Researcher: The target is a mannan endo-1,4-beta-mannosidase from Bacteroidota: MKITEKARFSLIVCCMVAQAAVADLTPQTAALLNALKTISGKHILLGHQDATAYGVDWSAEPGKSDVKSTTGSYPAVYGWDVGHLEIGKSSNLDNVSFDSMRTRMIEAYERGGINTVSWHSTNPVNGSSAWDTTRYSVSEILPGGKHHDTLNDYLRRLAVFFSSLKTADGTPVPIIFRPFHEHTGSWFWWGAAFCTPQEYIALWQYTADYLRNESGLKNLLMAYSSSTIVTEANYLERYPGDDYVDIVGFDDYCMGNELSYKDRMVSSLRILTKIAADRNKVPAITETGYEQIPNPKWFTQVLYPTIKEYPIAWVLLWRNAINRPNHYYVPYPTHPAAEDFREFYRLQTILFEDGLTSLHIYQPTKP

The starting minibinder is: MFTKEEQKKILKEAEEYYAEFIEKTKGKSDEDVFYARRELKNRIYDLQFALANDNSPDRFEEAYKSFLELVKKIQPFLR

This is the structural model for those sequences.
């Protein structure tokens, strides 16, 4: 009797702990996830990295965006990066102040836009950049590793920033967090050449559990994104599990050969959208573009025909750098591709912020 | 013009070059090394897709030419 009661109590406690590890979402975050699933297959949202932080030949001008200057609308999806936040810097790796980033993210949410956040994390083993591919960095920051305390410090600083993203009335701003991205390519310290599938999965799961469960953040959706997808098995090898992923995505860029770009994109999109349907996830192109946009018809003649038949929720164009001439992915008003980008904006399938705002994506649907 | 067997050998050699490039550039963090790694991987994807798509042997030759041109450009990073 006493032994039986202790065994029953232990089982009940284990079950409750397992259920408690599944995070509840704020109403606004749950509404966002549901809206993205509804949008997929009907519309494709246009995204832009650092859209309101800076652009070609401008920086820190309130309300400015090269997307808006060219088309009249902000992007629907706003990309941000929190690299260097983890080491207590006041600005990210691209000199965007975290105080300004918070303000701009709240403003984007209040307009009805969507925020997504990548993390070009400092290498936790040696304090160098995300591109420092020192061996064993992932294994040394996992529980029991020599540098595990550094990972906890990193995640604590991320959690503080994410918890600070609130409207004036205290509403937490929903965030799509995309850590450890492009891992199949091996140019970051978390890349496939530098850790096992099990180590990558453990790092992802630990990060998600820390932010959602230990820190209690209920405004996060998690995006798992690779480089080009060659096979389903290769994409799923490091997949951290359905309880740890809300969005599946990939990054790929046009690099001069548009036909090769289309082939890679179609291969990736076919595999990605099957995985998303099978697992009830939101599929997205989490980064793409054609640096300097040397084809003035690229948006309507290359990008749109490539993506239009796939039920993805968004496509995000990379940043328009201020201090790097020729490093931009969205036209400014006088660019040779600007009129093509305006045509792209007018396509019924494509939604910028003004089209997204009319869908009221942060309001729960009526029961 | 490459036979299918020659194409498979070329792809394997390109994959081996990529693995060596990653190993020999480990610990380097400058932006040019990052772009070299990413461009190299994308050329390998182009070879893979051209080999798998049996309809265009000219596509494989163009992908291989592009791969070799990239190797020439990035060779200095291995010094």
């Amino acid at each position: 009797m006493k032994i039986t009661e202790k065994a029953r109590f232990s089982l009940i406690v284990c079950c409750m702990v397992a259920q408690a590890a599944v995070a509840d979402l704020t109403p606004q975050t749950a509404a966002l996830l549901n809206a993205l699933k509804t949008i997929s297959g009907k519309h494709i949202l246009l995204g832009h990295q650092d859209a309101t932080a800076y652009g070609v030949d401008w920086s820190a001008e309130p309300g400015k965006s090269d997307v808006k200057s060219t088309t009249g609308s902000y992007p629907a999806v706003y990309g941000w990066d929190v690299g260097h936040l983890e080491i207590g810097k006041s600005s990210n790796l691209d000199n965007v102040s975290f105080d300004s980033m918070r303000t701009r993210m709240i403003e984007a949410y209040e307009r009805g836009g969507i925020n997504t956040v990548s993390w070009h994390s400092t290498n936790p083993v040696n304090g160098s950049s995300a591109w420092d591919t020192t061996r064993y960095s992932v294994s040394e920051i996992l529980p029991g590793g020599k540098h595990h305390d550094t990972l906890n410090d990193y995640l604590r600083r991320l959690a503080v920033f994410f918890s600070s993203l609130k409207t004036a009335d205290g509403t937490p701003v929903p965030i799509i967090f995309r850590p450890f991205h492009e891992h199949t390519g091996s140019w970051f310290w978390w890349g496939a050449a530098f850790c096992t599938p099990q180590e990558y999965i453990a790092l992802w799961q630990y990060t998600a559990d820390y932010l959602r469960n230990e820190s209690g953040l209920k405004n996060l959706l998690m995006a798992y994104s690779s480089s080009t997808i060659v096979t389903e098995a290769n994409y799923l090898e490091r997949y951290p599990g359905d309880d740890y992923v809300d969005i599946v995505g990939f990054d790929d860029y046009c690099m001069g050969n548009e036909l090769s770009y289309k082939d890679r994109m179609v291969s990736s999109l076919r595999i990605l959208t099957k995985i998303a349907a099978d697992r009830n996830k939101v599929p997205a192109i989490t980064e793409t573009g054609y640096e300097q946009i040397p084809n003035p018809k690229w948006f309507t003649q290359v990008l749109y025909p490539t993506i239009k038949e796939y039920p993805i929720a968004w496509v995000l164009l990379w940043r328009n750098a201020i201090n790097r001439p020729n490093h931009y992915y969205v036209p400014y008003p006088t660019h040779p591709a600007a009129e093509d980008f305006r045509e792209f904006y007018r396509l019924q399938t494509i939604l910028f912020e003004d089209g997204l705002t009319s869908l009221h994506i942060y309001q729960p649907t009526k029961p | 013009m490459f036979t299918k067997e020659e194409q498979k050998k070329i792809l394997k050699e390109a994959e081996e070059y990529y693995a060596e490039f990653i190993e020999k550039t480990k610990g380097k963090s400058d932006e040019d090394v990052f772009y070299a790694r990413r461009e190299l991987k994308n050329r390998i994807y182009d070879l893979q897709f051209a080999l798998a798509n049996d309809n265009s042997p000219d596509r494989f030759e163009e992908a291989y030419k592009s791969f070799l041109e990239l190797v020439k450009k990035i060779q200095p990073f291995l010094r």

Modeller: Every structure here, and every verdict on whether binding rises, falls or holds, is computed rather than measured.

Researcher: The first step changes binder glutamate 31 to asparagine. What happens?

Modeller: Glu31 forms a salt bridge with target Arg324. The variant ranks about level with the start, which remains the incumbent. Asn31 makes no steady contact, so the bridge seems dispensable.

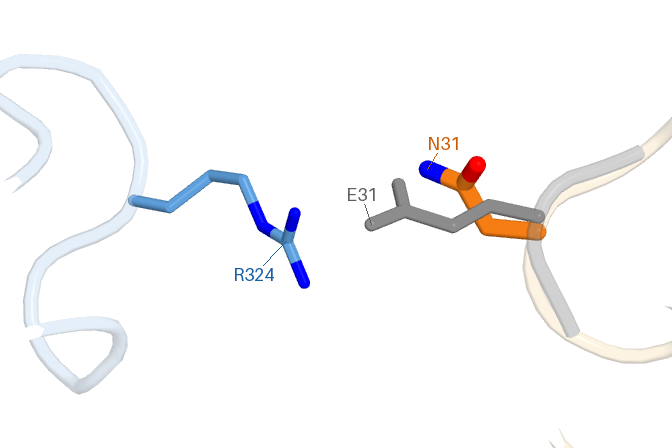
Glutamate 31 to asparagine near target Arg324, with the old side chain gray, the new one orange and target residues blue. These views use one predicted model apiece and draw its polar contacts as dashes; a bond that most other predictions lack is treated as absent in the text.

Researcher: And arginine 37 to tyrosine?

Modeller: Arg37 hydrogen-bonds to target Thr133 and lies against it and Trp187. The substitution underperforms in silico and is dropped. Tyr37 cannot be placed reliably, so its contacts offer no explanation.

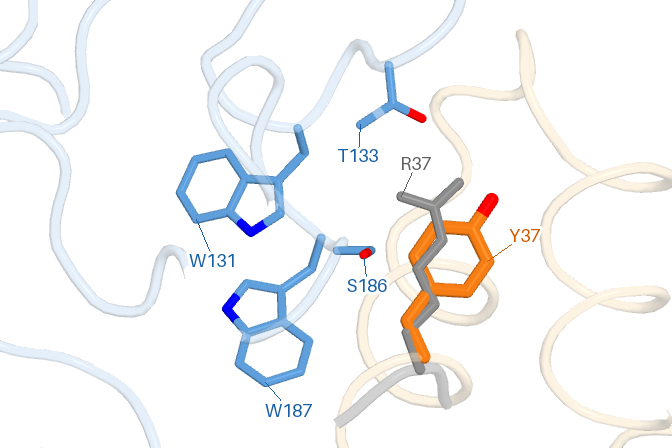
Arginine 37 to tyrosine, with target Trp131, Thr133, Ser186 and Trp187.

Researcher: What about tyrosine 45 to asparagine?

Modeller: Tyr45 rests on target Thr228, Val230 and Arg264. Asparagine comes out ahead in the prediction, giving a new incumbent. It touches only Thr228, while binder Gln48 reaches target Val230 and binder Asn42 leaves target Met255. Removing the bulky ring may let the second helix settle better.

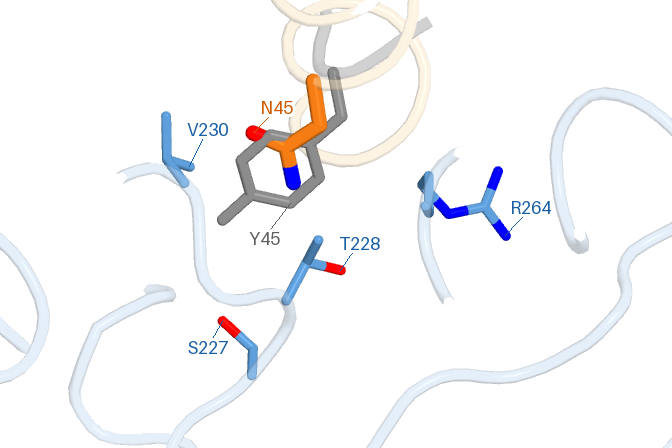
Tyrosine 45 to asparagine, with target Thr228, Val230 and Arg264.

Researcher: How does arginine 38 to lysine fare?

Modeller: Arg38 leans on target Trp187 and Met255. The ranking hardly moves, and the incumbent stays. Lys38 keeps Trp187 and trades Met255 for a salt bridge with target Glu182, perhaps an even exchange.

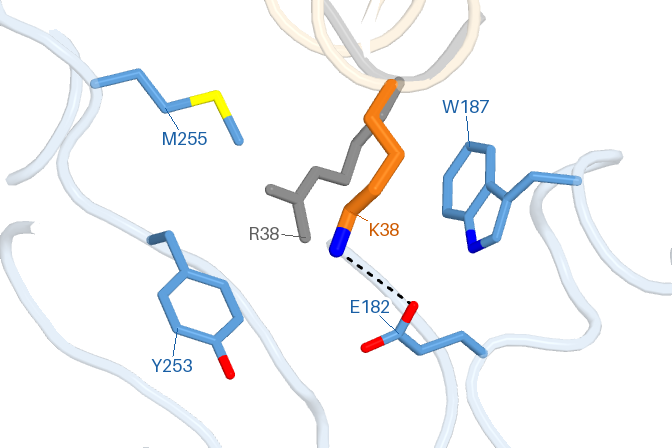
Arginine 38 to lysine, with target Glu182, Trp187 and Met255.

Researcher: And arginine 59 to tyrosine, in the third helix?

Modeller: Arg59 forms a salt bridge with target Asp263. This variant ranks far worse and is discarded. The placement of Tyr59 is uncertain, but losing the positive charge is a plausible cause.

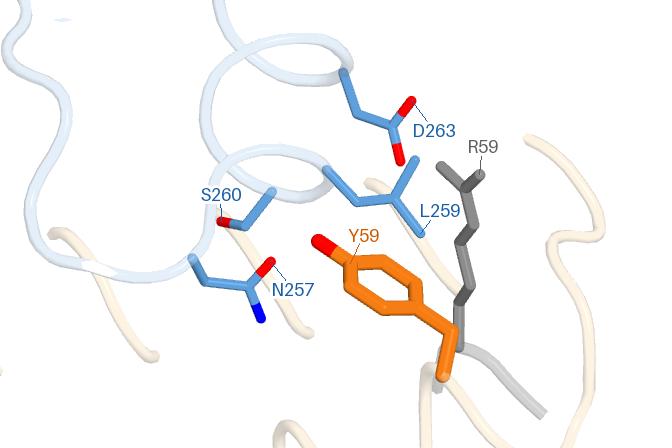
Arginine 59 to tyrosine, with target Leu259, Ser260 and Asp263.

Researcher: What does lysine 26 to leucine do?

Modeller: Lys26, in a binder loop, only grazes target Thr133, Thr134 and Tyr136. Leucine outperforms it in silico and is carried forward. Leu26 nestles against target Arg135 and Phe194, probably giving the aromatic ring a suitable nonpolar partner. Binder Glu23 also regains a salt bridge with Arg135, and binder Asp46 gains a hydrogen bond to target Ser260.

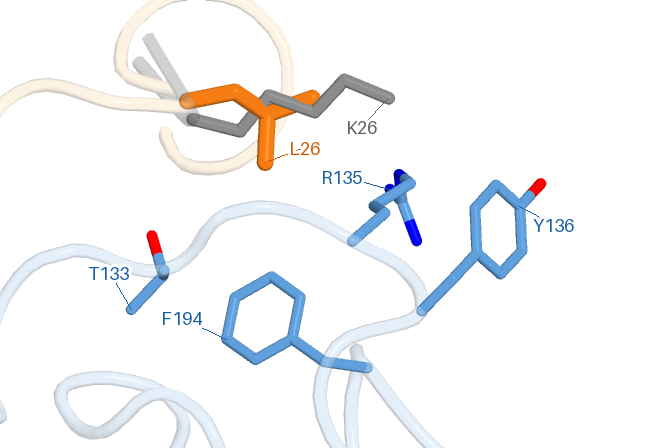
Lysine 26 to leucine, with target Thr133, Arg135, Tyr136 and Phe194.

Researcher: The next step takes asparagine 45 to alanine. What follows?

Modeller: Asn45 sits against target Thr228. The two rank about equally, so asparagine stays. Ala45 merely brushes the target. Binder Arg37 gains packing against target Thr133, while binder Arg38 and Asp46 lose target Met255 and Ser260, respectively. The earlier gain at this position therefore probably owes more to removing tyrosine than to adding an amide.

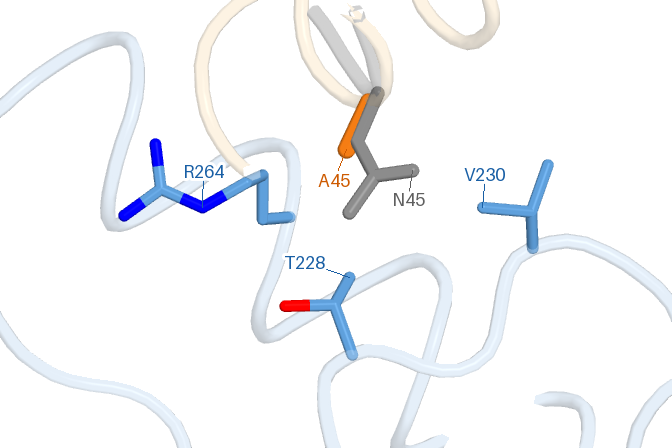
Asparagine 45 to alanine, with target Thr228, Val230 and Arg264.

Researcher: And arginine 38 to lysine again, now with Leu26 present?

Modeller: Arg38 still contacts target Trp187 and Met255. The prediction is again roughly a tie, and arginine remains. Lys38 touches Trp187 and pairs with target Glu182, while binder Glu39 and Arg59 pick up target Met255 and Leu259, respectively. These extra contacts bring no evident benefit.

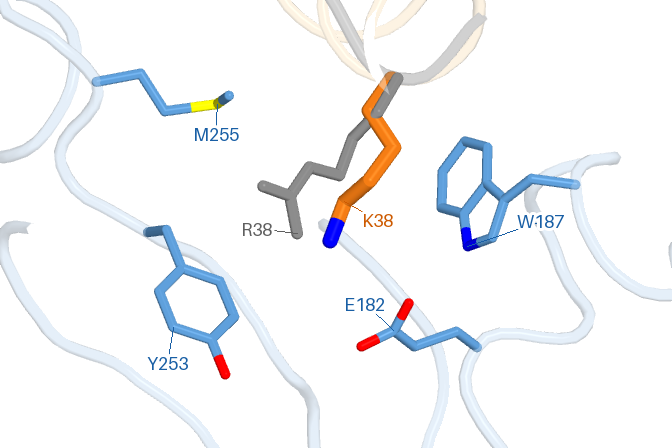
Arginine 38 to lysine, with target Glu182, Trp187, Tyr253 and Met255.

Researcher: What about leucine 26 to glutamate?

Modeller: Leu26 lies against target Arg135 and Phe194. Glutamate comes out behind in the prediction, so leucine stays. Glu26 forms a salt bridge with Arg135 and hydrogen-bonds to its backbone, but leaves Phe194. Binder Glu23 loses its own bridge to Arg135, and binder Asp46 loses target Ser260. Despite added packing by binder Ile22 and Arg37, the design seems to sacrifice a nonpolar contact just to swap salt bridges.

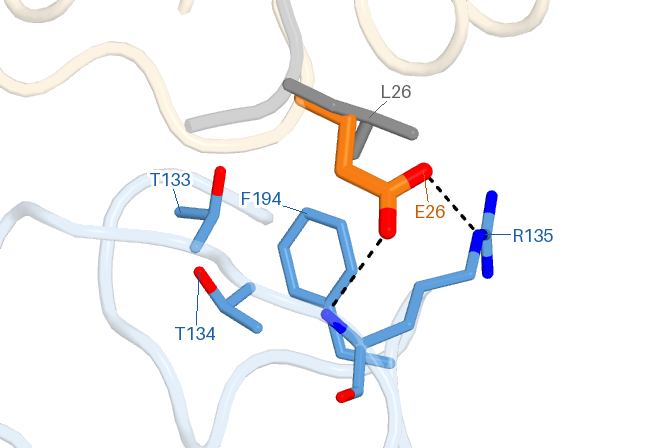
Leucine 26 to glutamate, with target Arg135 and Phe194.

Researcher: How does arginine 37 to tyrosine do on this incumbent?

Modeller: Here Arg37 hydrogen-bonds to the target's Thr133 and Ser186 backbone, and rests on its Trp187. The variant ranks far worse and is set aside. Tyr37 retains only Trp187, suggesting that a ring cannot replace arginine's hydrogen bonds.

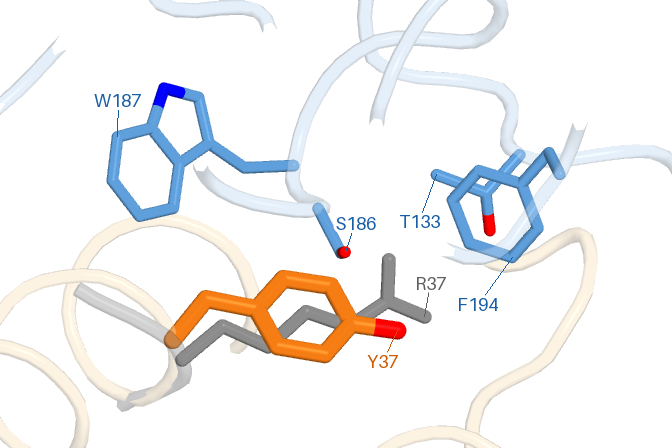
Arginine 37 to tyrosine, with target Thr133, Ser186 and Trp187.

Researcher: And arginine 38 to tryptophan?

Modeller: Arg38 spans target Trp187 and Met255. Tryptophan performs about as well in silico, leaving the incumbent in place. It keeps both contacts and adds target Tyr253, so there appears to be room for bulk but little reward.

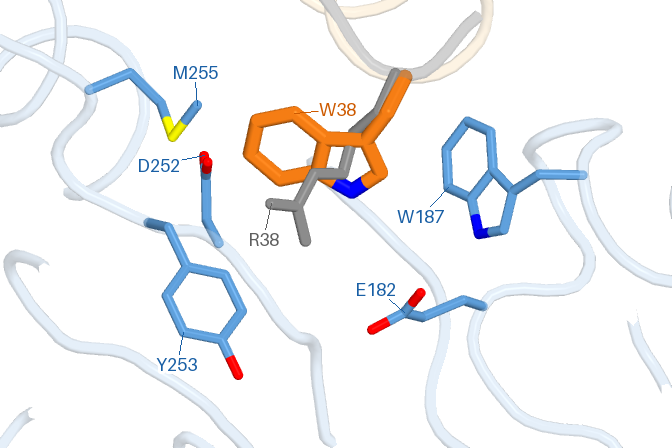
Arginine 38 to tryptophan, with target Trp187, Tyr253 and Met255.

Researcher: What comes of arginine 59 to lysine?

Modeller: Arg59 pairs with target Asp263. The ranking is essentially unchanged, and arginine is retained. Lys59 preserves the salt bridge. Taken with the tyrosine result, this suggests that charge matters more than the exact side chain.

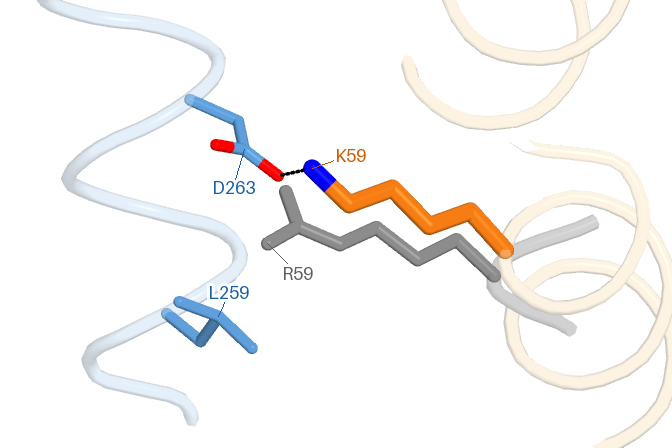
Arginine 59 to lysine, with target Leu259 and Asp263.

Researcher: And arginine 38 to methionine?

Modeller: Arg38 has its usual target partners, Trp187 and Met255. Methionine comes out about even and is not adopted. It holds Trp187, while binder Glu39 takes over Met255. Every side chain tried here reaches Trp187, which may explain the tolerance.

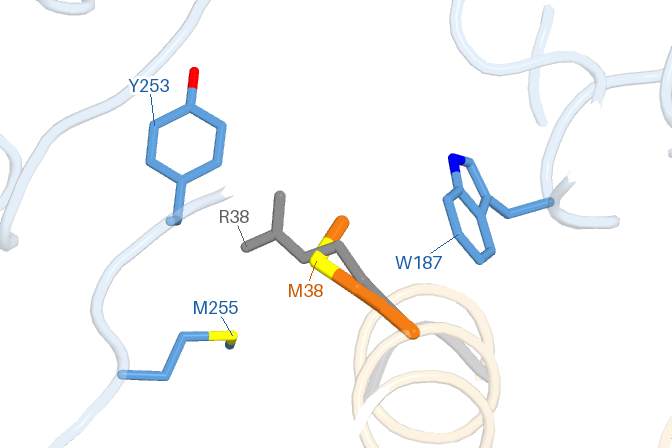
Arginine 38 to methionine, with target Trp187, Tyr253 and Met255.

Researcher: What about glutamate 23 to arginine, in the first helix?

Modeller: Glu23 makes a salt bridge with target Arg135. The substitution underperforms in silico, so glutamate stays. Arg23 finds no lasting contact, likely because reversing the charge turns attraction into repulsion.

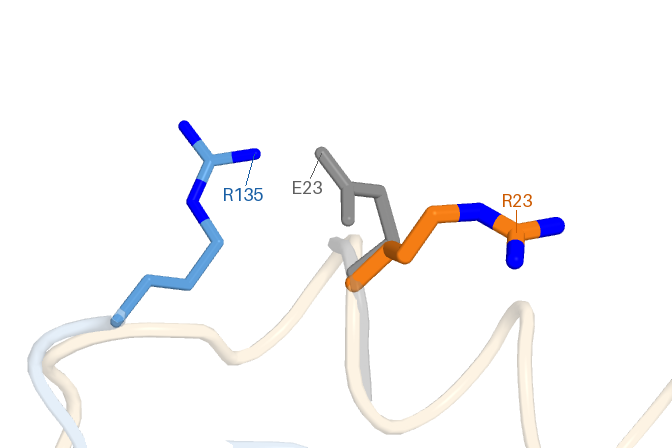
Glutamate 23 to arginine, with target Arg135.

Researcher: How does phenylalanine 49 to isoleucine fare?

Modeller: Phe49, in the second helix, covers target Thr228, Val230, Arg264 and Ser267. The variant ranks better and becomes the incumbent. Ile49 exchanges Thr228 for target Asp263 and keeps the rest. Binder Asp46 leaves target Ser260 and presses against Arg264, binder Glu39 meets target Met255, and binder Arg59 hydrogen-bonds to the backbone of target Leu259. The smaller, branched side chain may fit the target helix more closely.

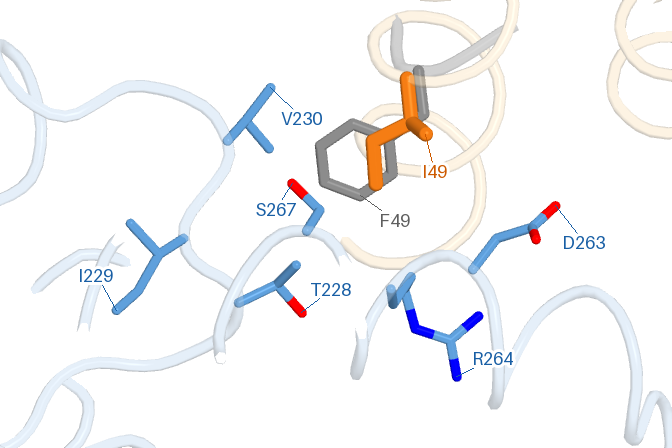
Phenylalanine 49 to isoleucine, with target Thr228, Val230, Asp263, Arg264 and Ser267.

Researcher: And aspartate 46 to serine?

Modeller: Asp46 lies against target Arg264 and forms a salt bridge with it. Serine ranks about the same, so the incumbent stands. Ser46 hydrogen-bonds to target Ser260 instead, possibly offsetting the lost bridge, although binder Ile22 and Glu39 also lose target Ala193 and Met255, respectively.

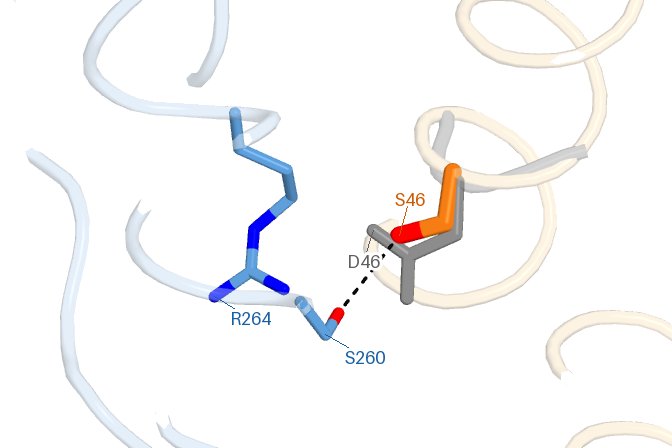
Aspartate 46 to serine, with target Ser260 and Arg264.

Researcher: Which design is best overall?

Modeller: The one combining tyrosine 45 to asparagine, lysine 26 to leucine and phenylalanine 49 to isoleucine. It ranks far better than the start, and its interface is predicted with confidence: MFTKEEQKKILKEAEEYYAEFIEKTLGKSDEDVFYARRELKNRINDLQIALANDNSPDRFEEAYKSFLELVKKIQPFLR

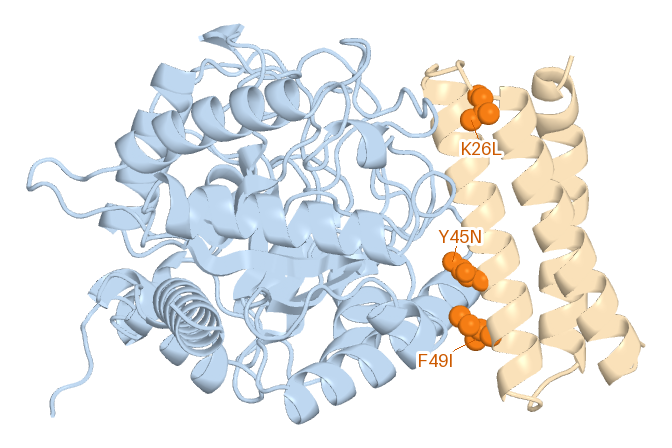
The final complex, with the target pale blue, the binder pale orange and the substituted side chains as orange spheres.

Researcher: So what does this target want from a binder?

Modeller: Against the target's loops, the predictions favor binder Arg37 hydrogen-bonding to target Thr133 and Ser186, an acidic Glu23 facing target Arg135, and a nonpolar Leu26 on target Phe194. Toward the target's helix, they favor a small side chain at binder position 45, isoleucine over phenylalanine at 49, and a positive charge at 59 for target Asp263.

Binder position 38 accepts varied long or bulky side chains that reach target Trp187, and the salt bridges from binder positions 31 and 46 each appear optional. Binder Phe34 and Lys41 also touch Trp187, but their importance is untested. The predictions argue against tyrosine at binder positions 37, 45 and 59, arginine at 23, and glutamate at 26, even though that glutamate makes a salt bridge of its own.